A minibinder against Perkinsus RPABC3

The target is Perkinsus RPABC3, a subunit shared by DNA-directed RNA polymerases I, II and III: MSAIFDDMFDVKNIDDEKFDRVSRIKAQSHTYNAEIEVDINTEIYPIGDSDTLRIAIASAADANEGYQGEAAQPAIIDDYEYAMYGKVYKKMNKTVGTETVASRTIIYVSFGGLLMKLEAQRSDVDEAIRLDDRLYLLIRKVY

The starting design is a 65-residue minibinder: HVEFKKVEYYITEKQADNLIKEFKEEMKEDGDDEYPSDYTDEELKELFLAEDLEIMISEEYLKNQ

All structures and outcomes here are computed, and none has been confirmed by experiment.

The site lies mostly on the target's strands. The binder's second strand pairs with the target backbone along Glu81 to Tyr85, while its first two helices cover a surface around target Tyr89 and Leu115. Its first strand reaches target Val22, Ile44 and Leu114. Each variant is made from the baseline, the best design so far, and compared with it.

Replacing binder glutamate 34 with glutamine and leucine 47 with tyrosine leaves predicted binding about the same. Loop residue 34 only grazes target Lys91 in either form. In the second helix, Tyr47 lies against target Tyr89 as leucine does and adds a hydrogen bond to its backbone, without evident benefit. Neither replacement is kept.

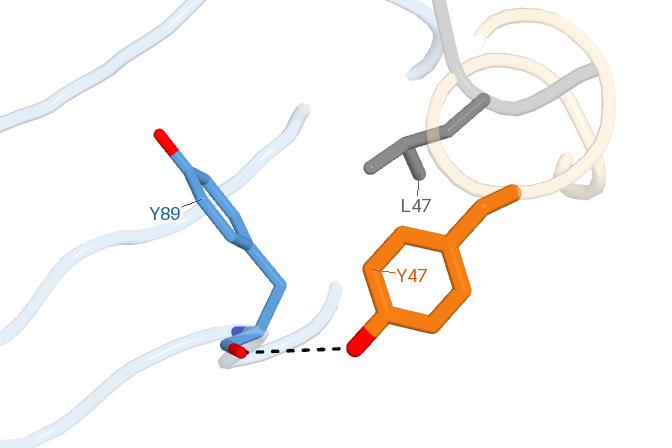
Leucine 47 to tyrosine beside target Tyr89, with the old side chain overlaid in gray, the new one in orange and the target in blue. The close-ups each come from a single predicted structure, whose polar contacts are dashed; the discussion ignores those that don't recur across predictions.

Phenylalanine 23 to tyrosine, in the first helix, is favored by the calculation and enters the baseline. Both rings rest on target Tyr89. Elsewhere, the backbone of binder Val2 gains a hydrogen bond to target Asp78, and binder Leu19 leaves target Phe19. The new hydroxyl has no clear partner, so the local contacts do not explain the gain.

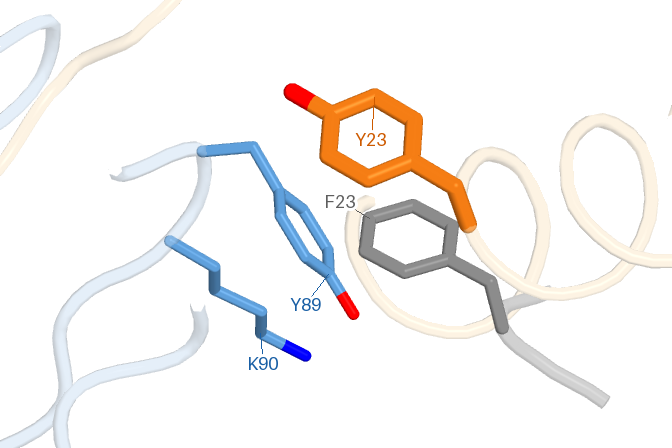
Phenylalanine 23 to tyrosine, with target Tyr89 and Lys90.

Aspartate 52 to proline together with leucine 53 to alanine makes predicted binding much stronger, and both are carried forward. Loop residue 52 gives up a salt bridge with target Arg134, and residue 53, in the second strand, shifts from target Phe111 and Gly112 to Leu114. Binder Leu19, Phe48 and Ile55 gain packing, though binder Glu54 loses its backbone bond to target Tyr85. A stiffer loop and a smaller side chain may let the binder settle better, but their contributions cannot be separated.

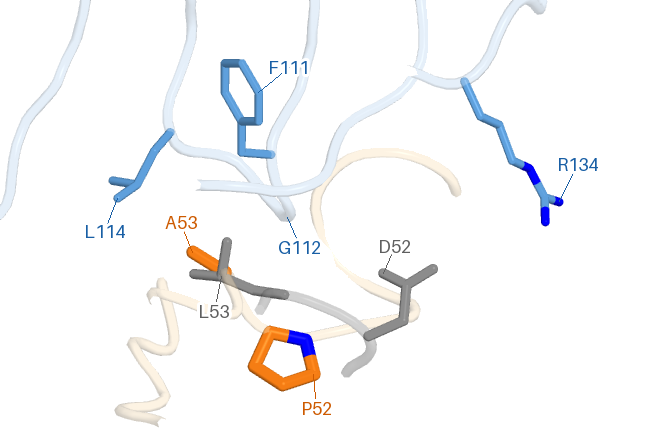
Aspartate 52 to proline and leucine 53 to alanine, with target Phe111, Gly112, Leu114 and Arg134.

Aspartate 32 to glutamate makes no appreciable difference to the calculation and is not retained. This loop position has no consistent target contact, and the longer acid merely brushes target Met92.

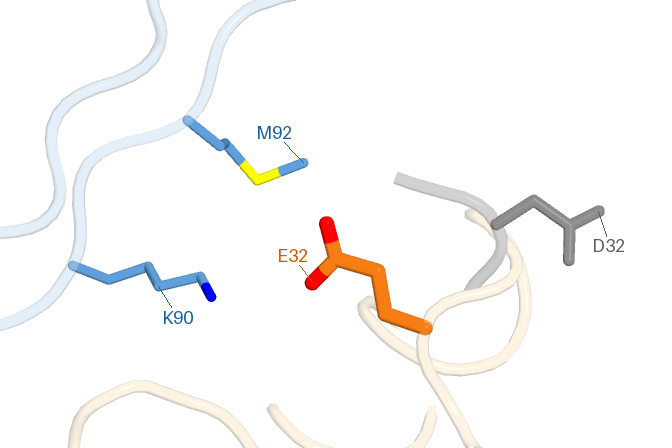
Aspartate 32 to glutamate, overlaid near target Lys90 and Met92.

Combining glutamate 26 to arginine with glutamate 54 to alanine is predicted to destabilize the complex, so both glutamates stay. In the first helix, Glu26 hydrogen bonds to target Tyr108 and pairs with target Lys117. Arginine trades these for a salt bridge to target Glu37 and puts a like charge near target Arg24. Strand residue 54 makes little contact either way, which makes the charge reversal the likelier cause, although this variant does not isolate it.

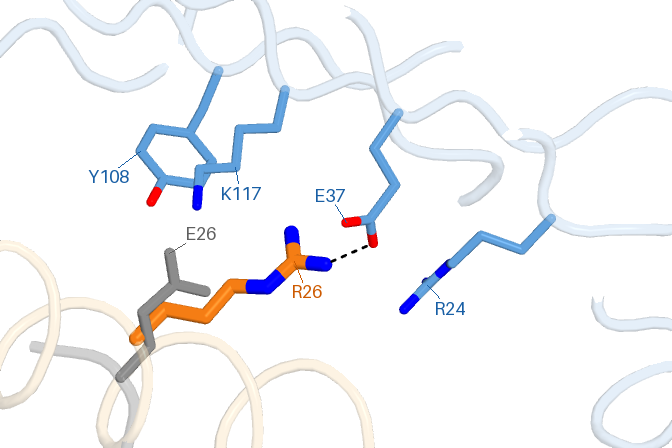
Glutamate 26 to arginine, with target Arg24, Glu37, Tyr108 and Lys117.

With tyrosine 39 to glutamine, predicted binding is essentially unchanged, and tyrosine stays. The loop tyrosine leans on target Tyr89 and hydrogen bonds to target Asp132. Glutamine bonds instead to the backbone of target Tyr89, so one polar attachment may compensate for another.

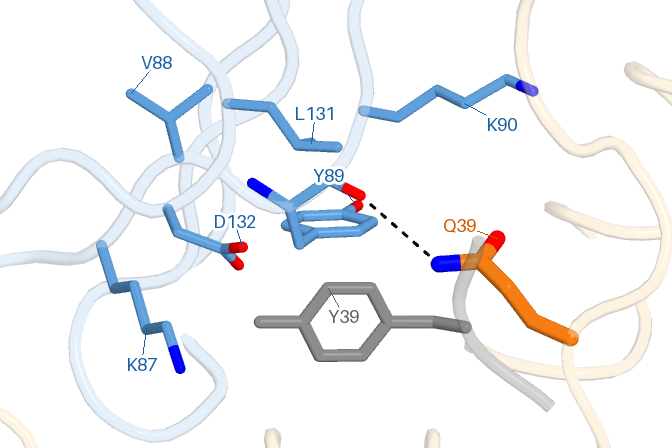
Tyrosine 39 to glutamine, near target Tyr89 and Asp132.

Aspartate 30 to tyrosine is predicted to stabilize the complex and joins the baseline. From the first helix, aspartate touches target Met92. Tyrosine keeps that contact, extends to target Ile106 and hydrogen bonds to target Lys117. A ring with a polar tip plausibly suits this nonpolar patch bordered by a charge, even though binder Tyr35 loses its hold on target Asn93.

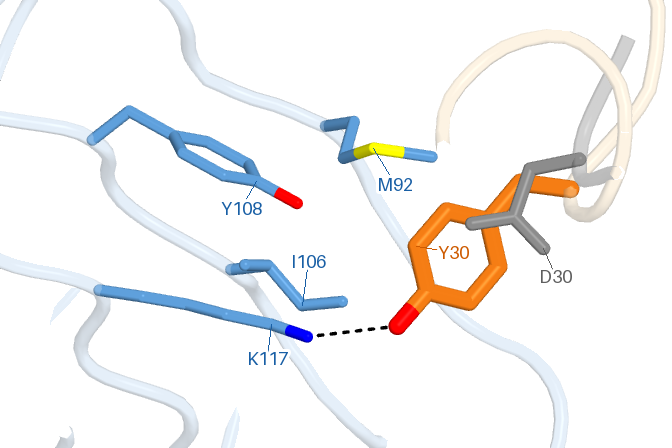
Aspartate 30 to tyrosine, with target Met92, Ile106, Tyr108 and Lys117.

Tyrosine 9 to serine weakens predicted binding and is set aside. From the first strand, the tyrosine spreads across target Asp20, Arg21, Val22 and Leu114 and hydrogen bonds to the Asp20 backbone. Serine, presumably too short to reach, keeps no lasting contact.

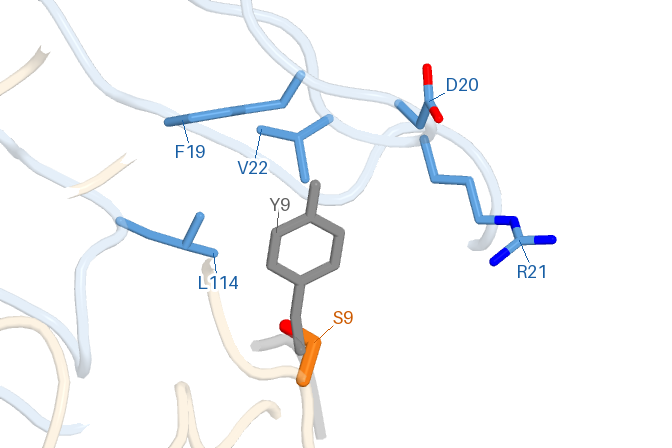
Tyrosine 9 to serine, near target Asp20, Arg21, Val22 and Leu114.

Isoleucine 55 to glutamine, in the second strand, is disfavored by the calculation, and the baseline stands. Both side chains sit against target Asn41, Tyr82 and Met84, and glutamine adds a hydrogen bond to Asn41. That bond probably fails to repay the cost of taking an amide out of water into largely nonpolar surroundings.

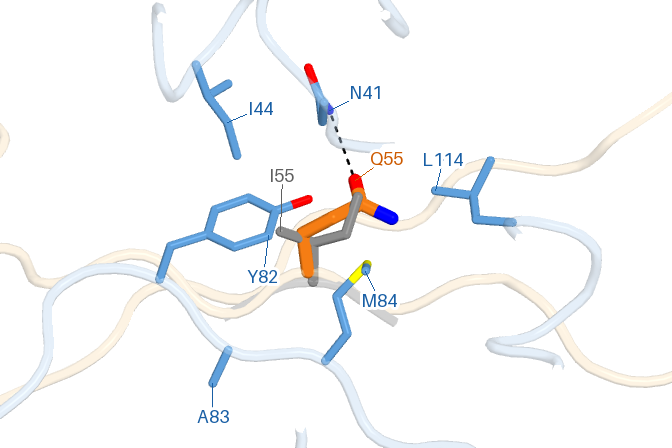
Isoleucine 55 to glutamine, near target Asn41, Tyr82 and Met84.

For aspartate 38 to leucine, predicted binding is weaker, so the aspartate remains. This loop acid forms a salt bridge with target Lys90, whereas leucine lies against target Leu131. The nonpolar contact seems a poor exchange for the charge pair.

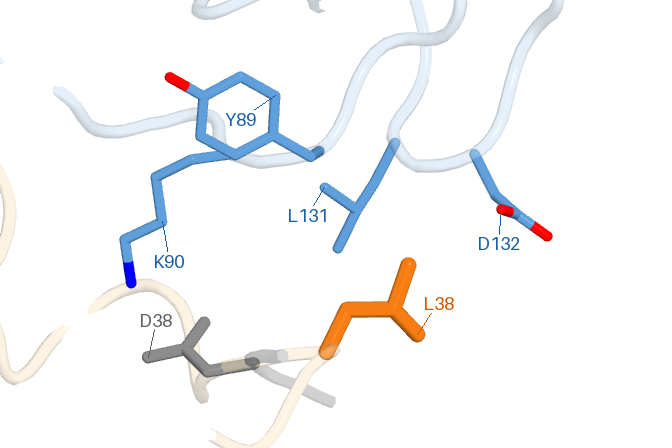
Aspartate 38 to leucine, near target Lys90 and Leu131.

Tyrosine 23 to isoleucine is predicted to destabilize the complex and is dropped. In the current baseline the ring contacts target Tyr89, Lys90 and Tyr108, while isoleucine reaches only Tyr89. The shorter, branched side chain apparently cannot span the same surface.

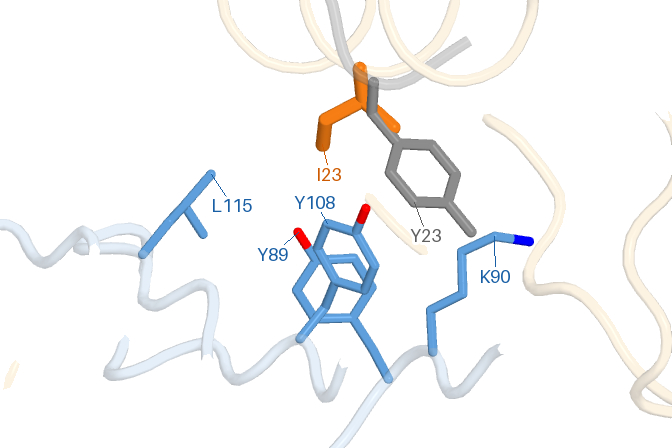
Tyrosine 23 to isoleucine, near target Tyr89, Lys90 and Tyr108.

Valine 2 to isoleucine is neutral in the calculation, and valine stays. Near the binder's amino terminus, either residue touches target Asp78 and bonds to it through the binder backbone. An added backbone hydrogen bond to target Gln73 brings no clear advantage.

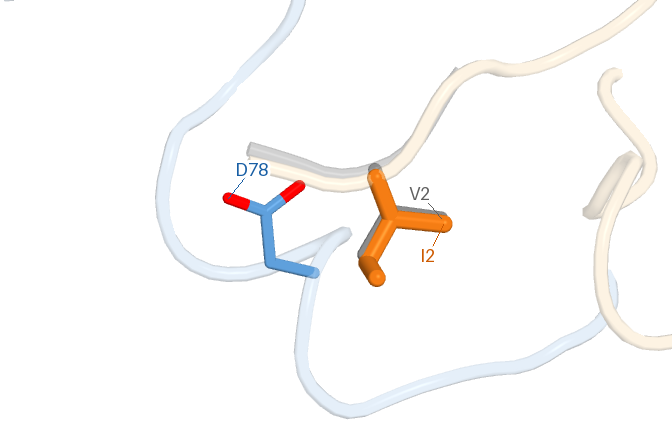
Valine 2 to isoleucine beside target Asp78.

Histidine 1 to asparagine leaves predicted binding where it was and is not adopted. The terminal histidine only skims target Asp78, and asparagine finds no regular partner, so there seems little to lose.

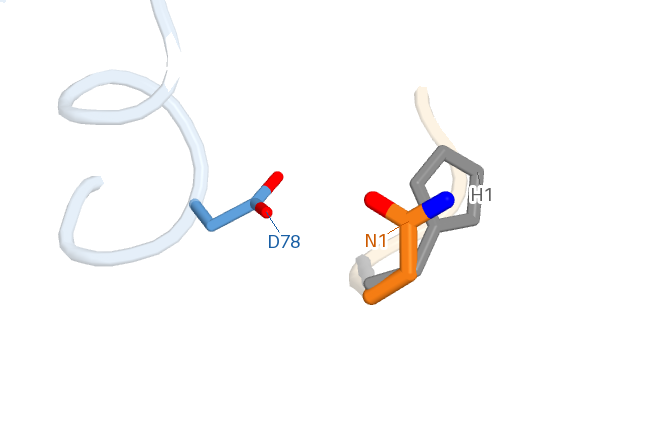
Histidine 1 to asparagine beside target Asp78.

Glutamate 26 to aspartate is disfavored by the calculation and discarded. The shorter acid keeps both the hydrogen bond to target Tyr108 and the salt bridge with target Lys117, but binder Tyr30 loses its bond to that lysine, and binder Leu19 and Leu47 lose some packing. Glutamate's length may allow these interactions to coexist, suggesting that reach matters along with charge.

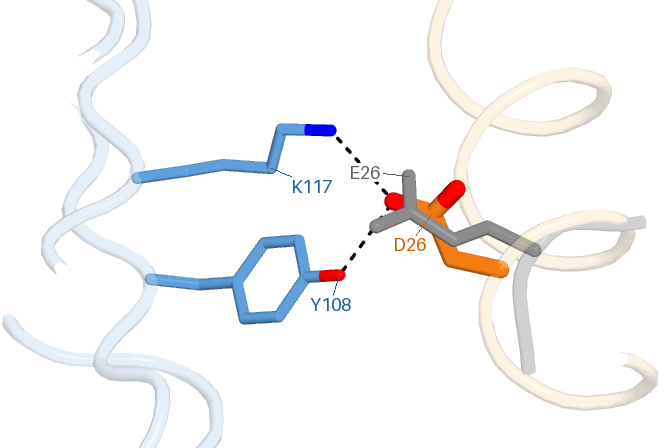
Glutamate 26 to aspartate, with target Tyr108 and Lys117.

Valine 2 to lysine with isoleucine 55 to phenylalanine gives weaker predicted binding, and neither is kept. Binder Lys2 adds a hydrogen bond to the backbone of target Asp78, while binder Phe55 retains isoleucine's partners and also reaches target Leu114. These contacts do not account for the decline. The ring could be too bulky beside the paired strands, but either replacement may be responsible.

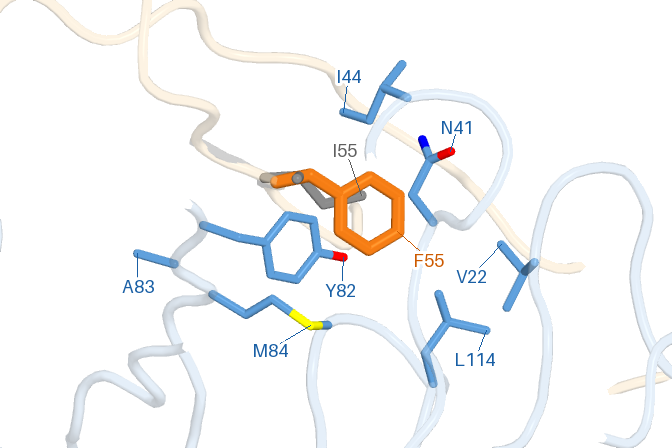
Isoleucine 55 to phenylalanine, near target Asn41, Tyr82, Met84 and Leu114.

Tyrosine 39 to phenylalanine is predicted to destabilize the complex, leaving the baseline as it is. The ring still rests on target Tyr89, but without the hydroxyl it loses target Asp132. Since glutamine is tolerated here on an earlier baseline, the position seems to value a hydrogen-bonding group more than a ring alone.

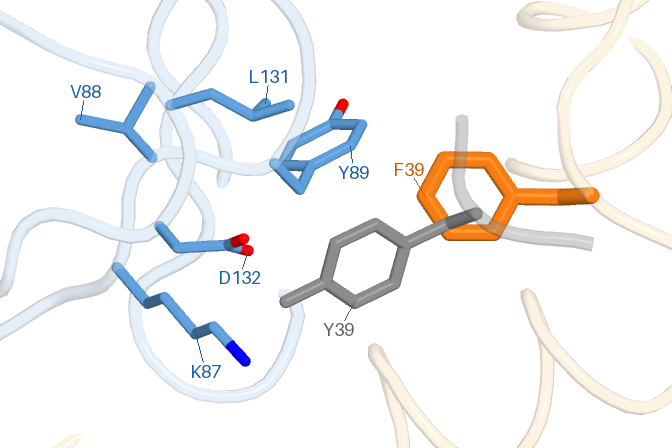
Tyrosine 39 to phenylalanine, near target Tyr89 and Asp132.

Isoleucine 11 to tyrosine makes predicted binding much weaker and is rejected. The loop isoleucine fits against target Phe19 and Gly113. Tyrosine adds packing with target Gly112 and Leu114 and hydrogen bonds to the backbone of Gly113 and Leu114, yet binder Tyr9 loses its own contact with Leu114. The larger ring may crowd its neighbor, though the contacts hardly explain so large a drop.

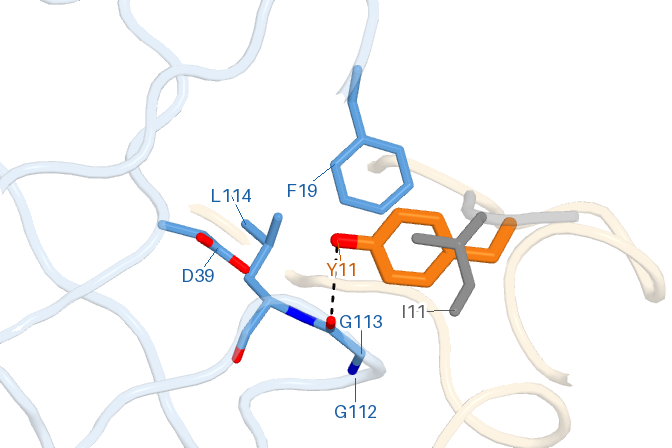
Isoleucine 11 to tyrosine, near target Phe19, Gly112, Gly113 and Leu114.

Valine 2 to serine has no clear effect on predicted binding and is not carried forward. Serine preserves the contact with target Asp78, including the hydrogen bond from the binder backbone, which may be why side chain size matters little here.

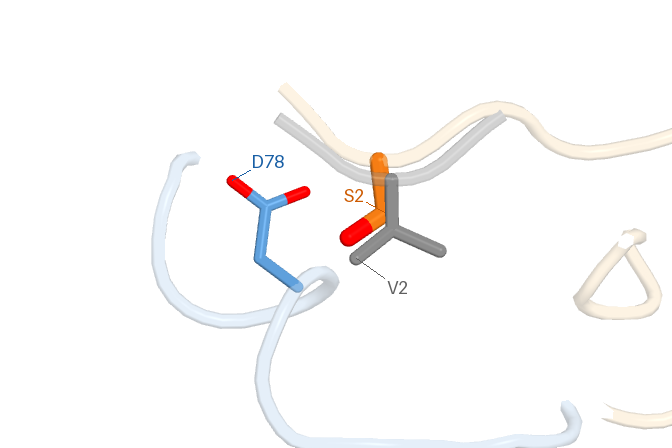
Valine 2 to serine beside target Asp78.

The best design overall, with much stronger predicted binding than the start, carries Tyr23, Tyr30, Pro52 and Ala53: HVEFKKVEYYITEKQADNLIKEYKEEMKEYGDDEYPSDYTDEELKELFLAEPAEIMISEEYLKNQ

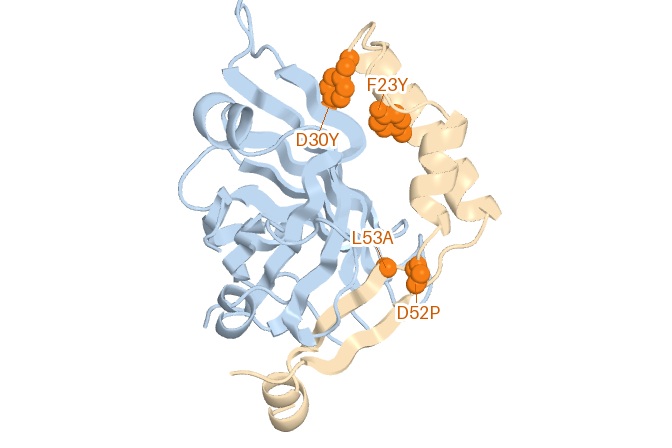
The final complex, with the target in pale blue, the binder in pale orange and side chains that differ from the start as orange spheres.

The predictions favor a binder that pairs its backbone at Met56 and Ser58 with target Ala83 and Glu81 and places a medium-sized nonpolar side chain, Ile55, against target Tyr82 and Met84. Proline 52 and alanine 53 are favored as a pair leading into that strand. Around target Phe19 to Val22, the preferred arrangement is a large aromatic at binder position 9 beside a compact aliphatic at 11. Along the first helix, tyrosines at 23 and 30 cover target Tyr89, Met92 and Ile106, with a full-length glutamate at 26 reaching target Tyr108 and Lys117. The following loop does best with an acid at 38 for target Lys90 and a hydrogen-bonding side chain at 39.

The calculation argues against shrinking binder residues 9, 23 or 26, putting tyrosine at 11 or an amide at 55, and stripping the polar groups from 38 or 39. Modest replacements at 1, 2 and 32 offer little. Added contacts alone are a poor guide, since several variants gain hydrogen bonds while predicted binding stays level or weakens.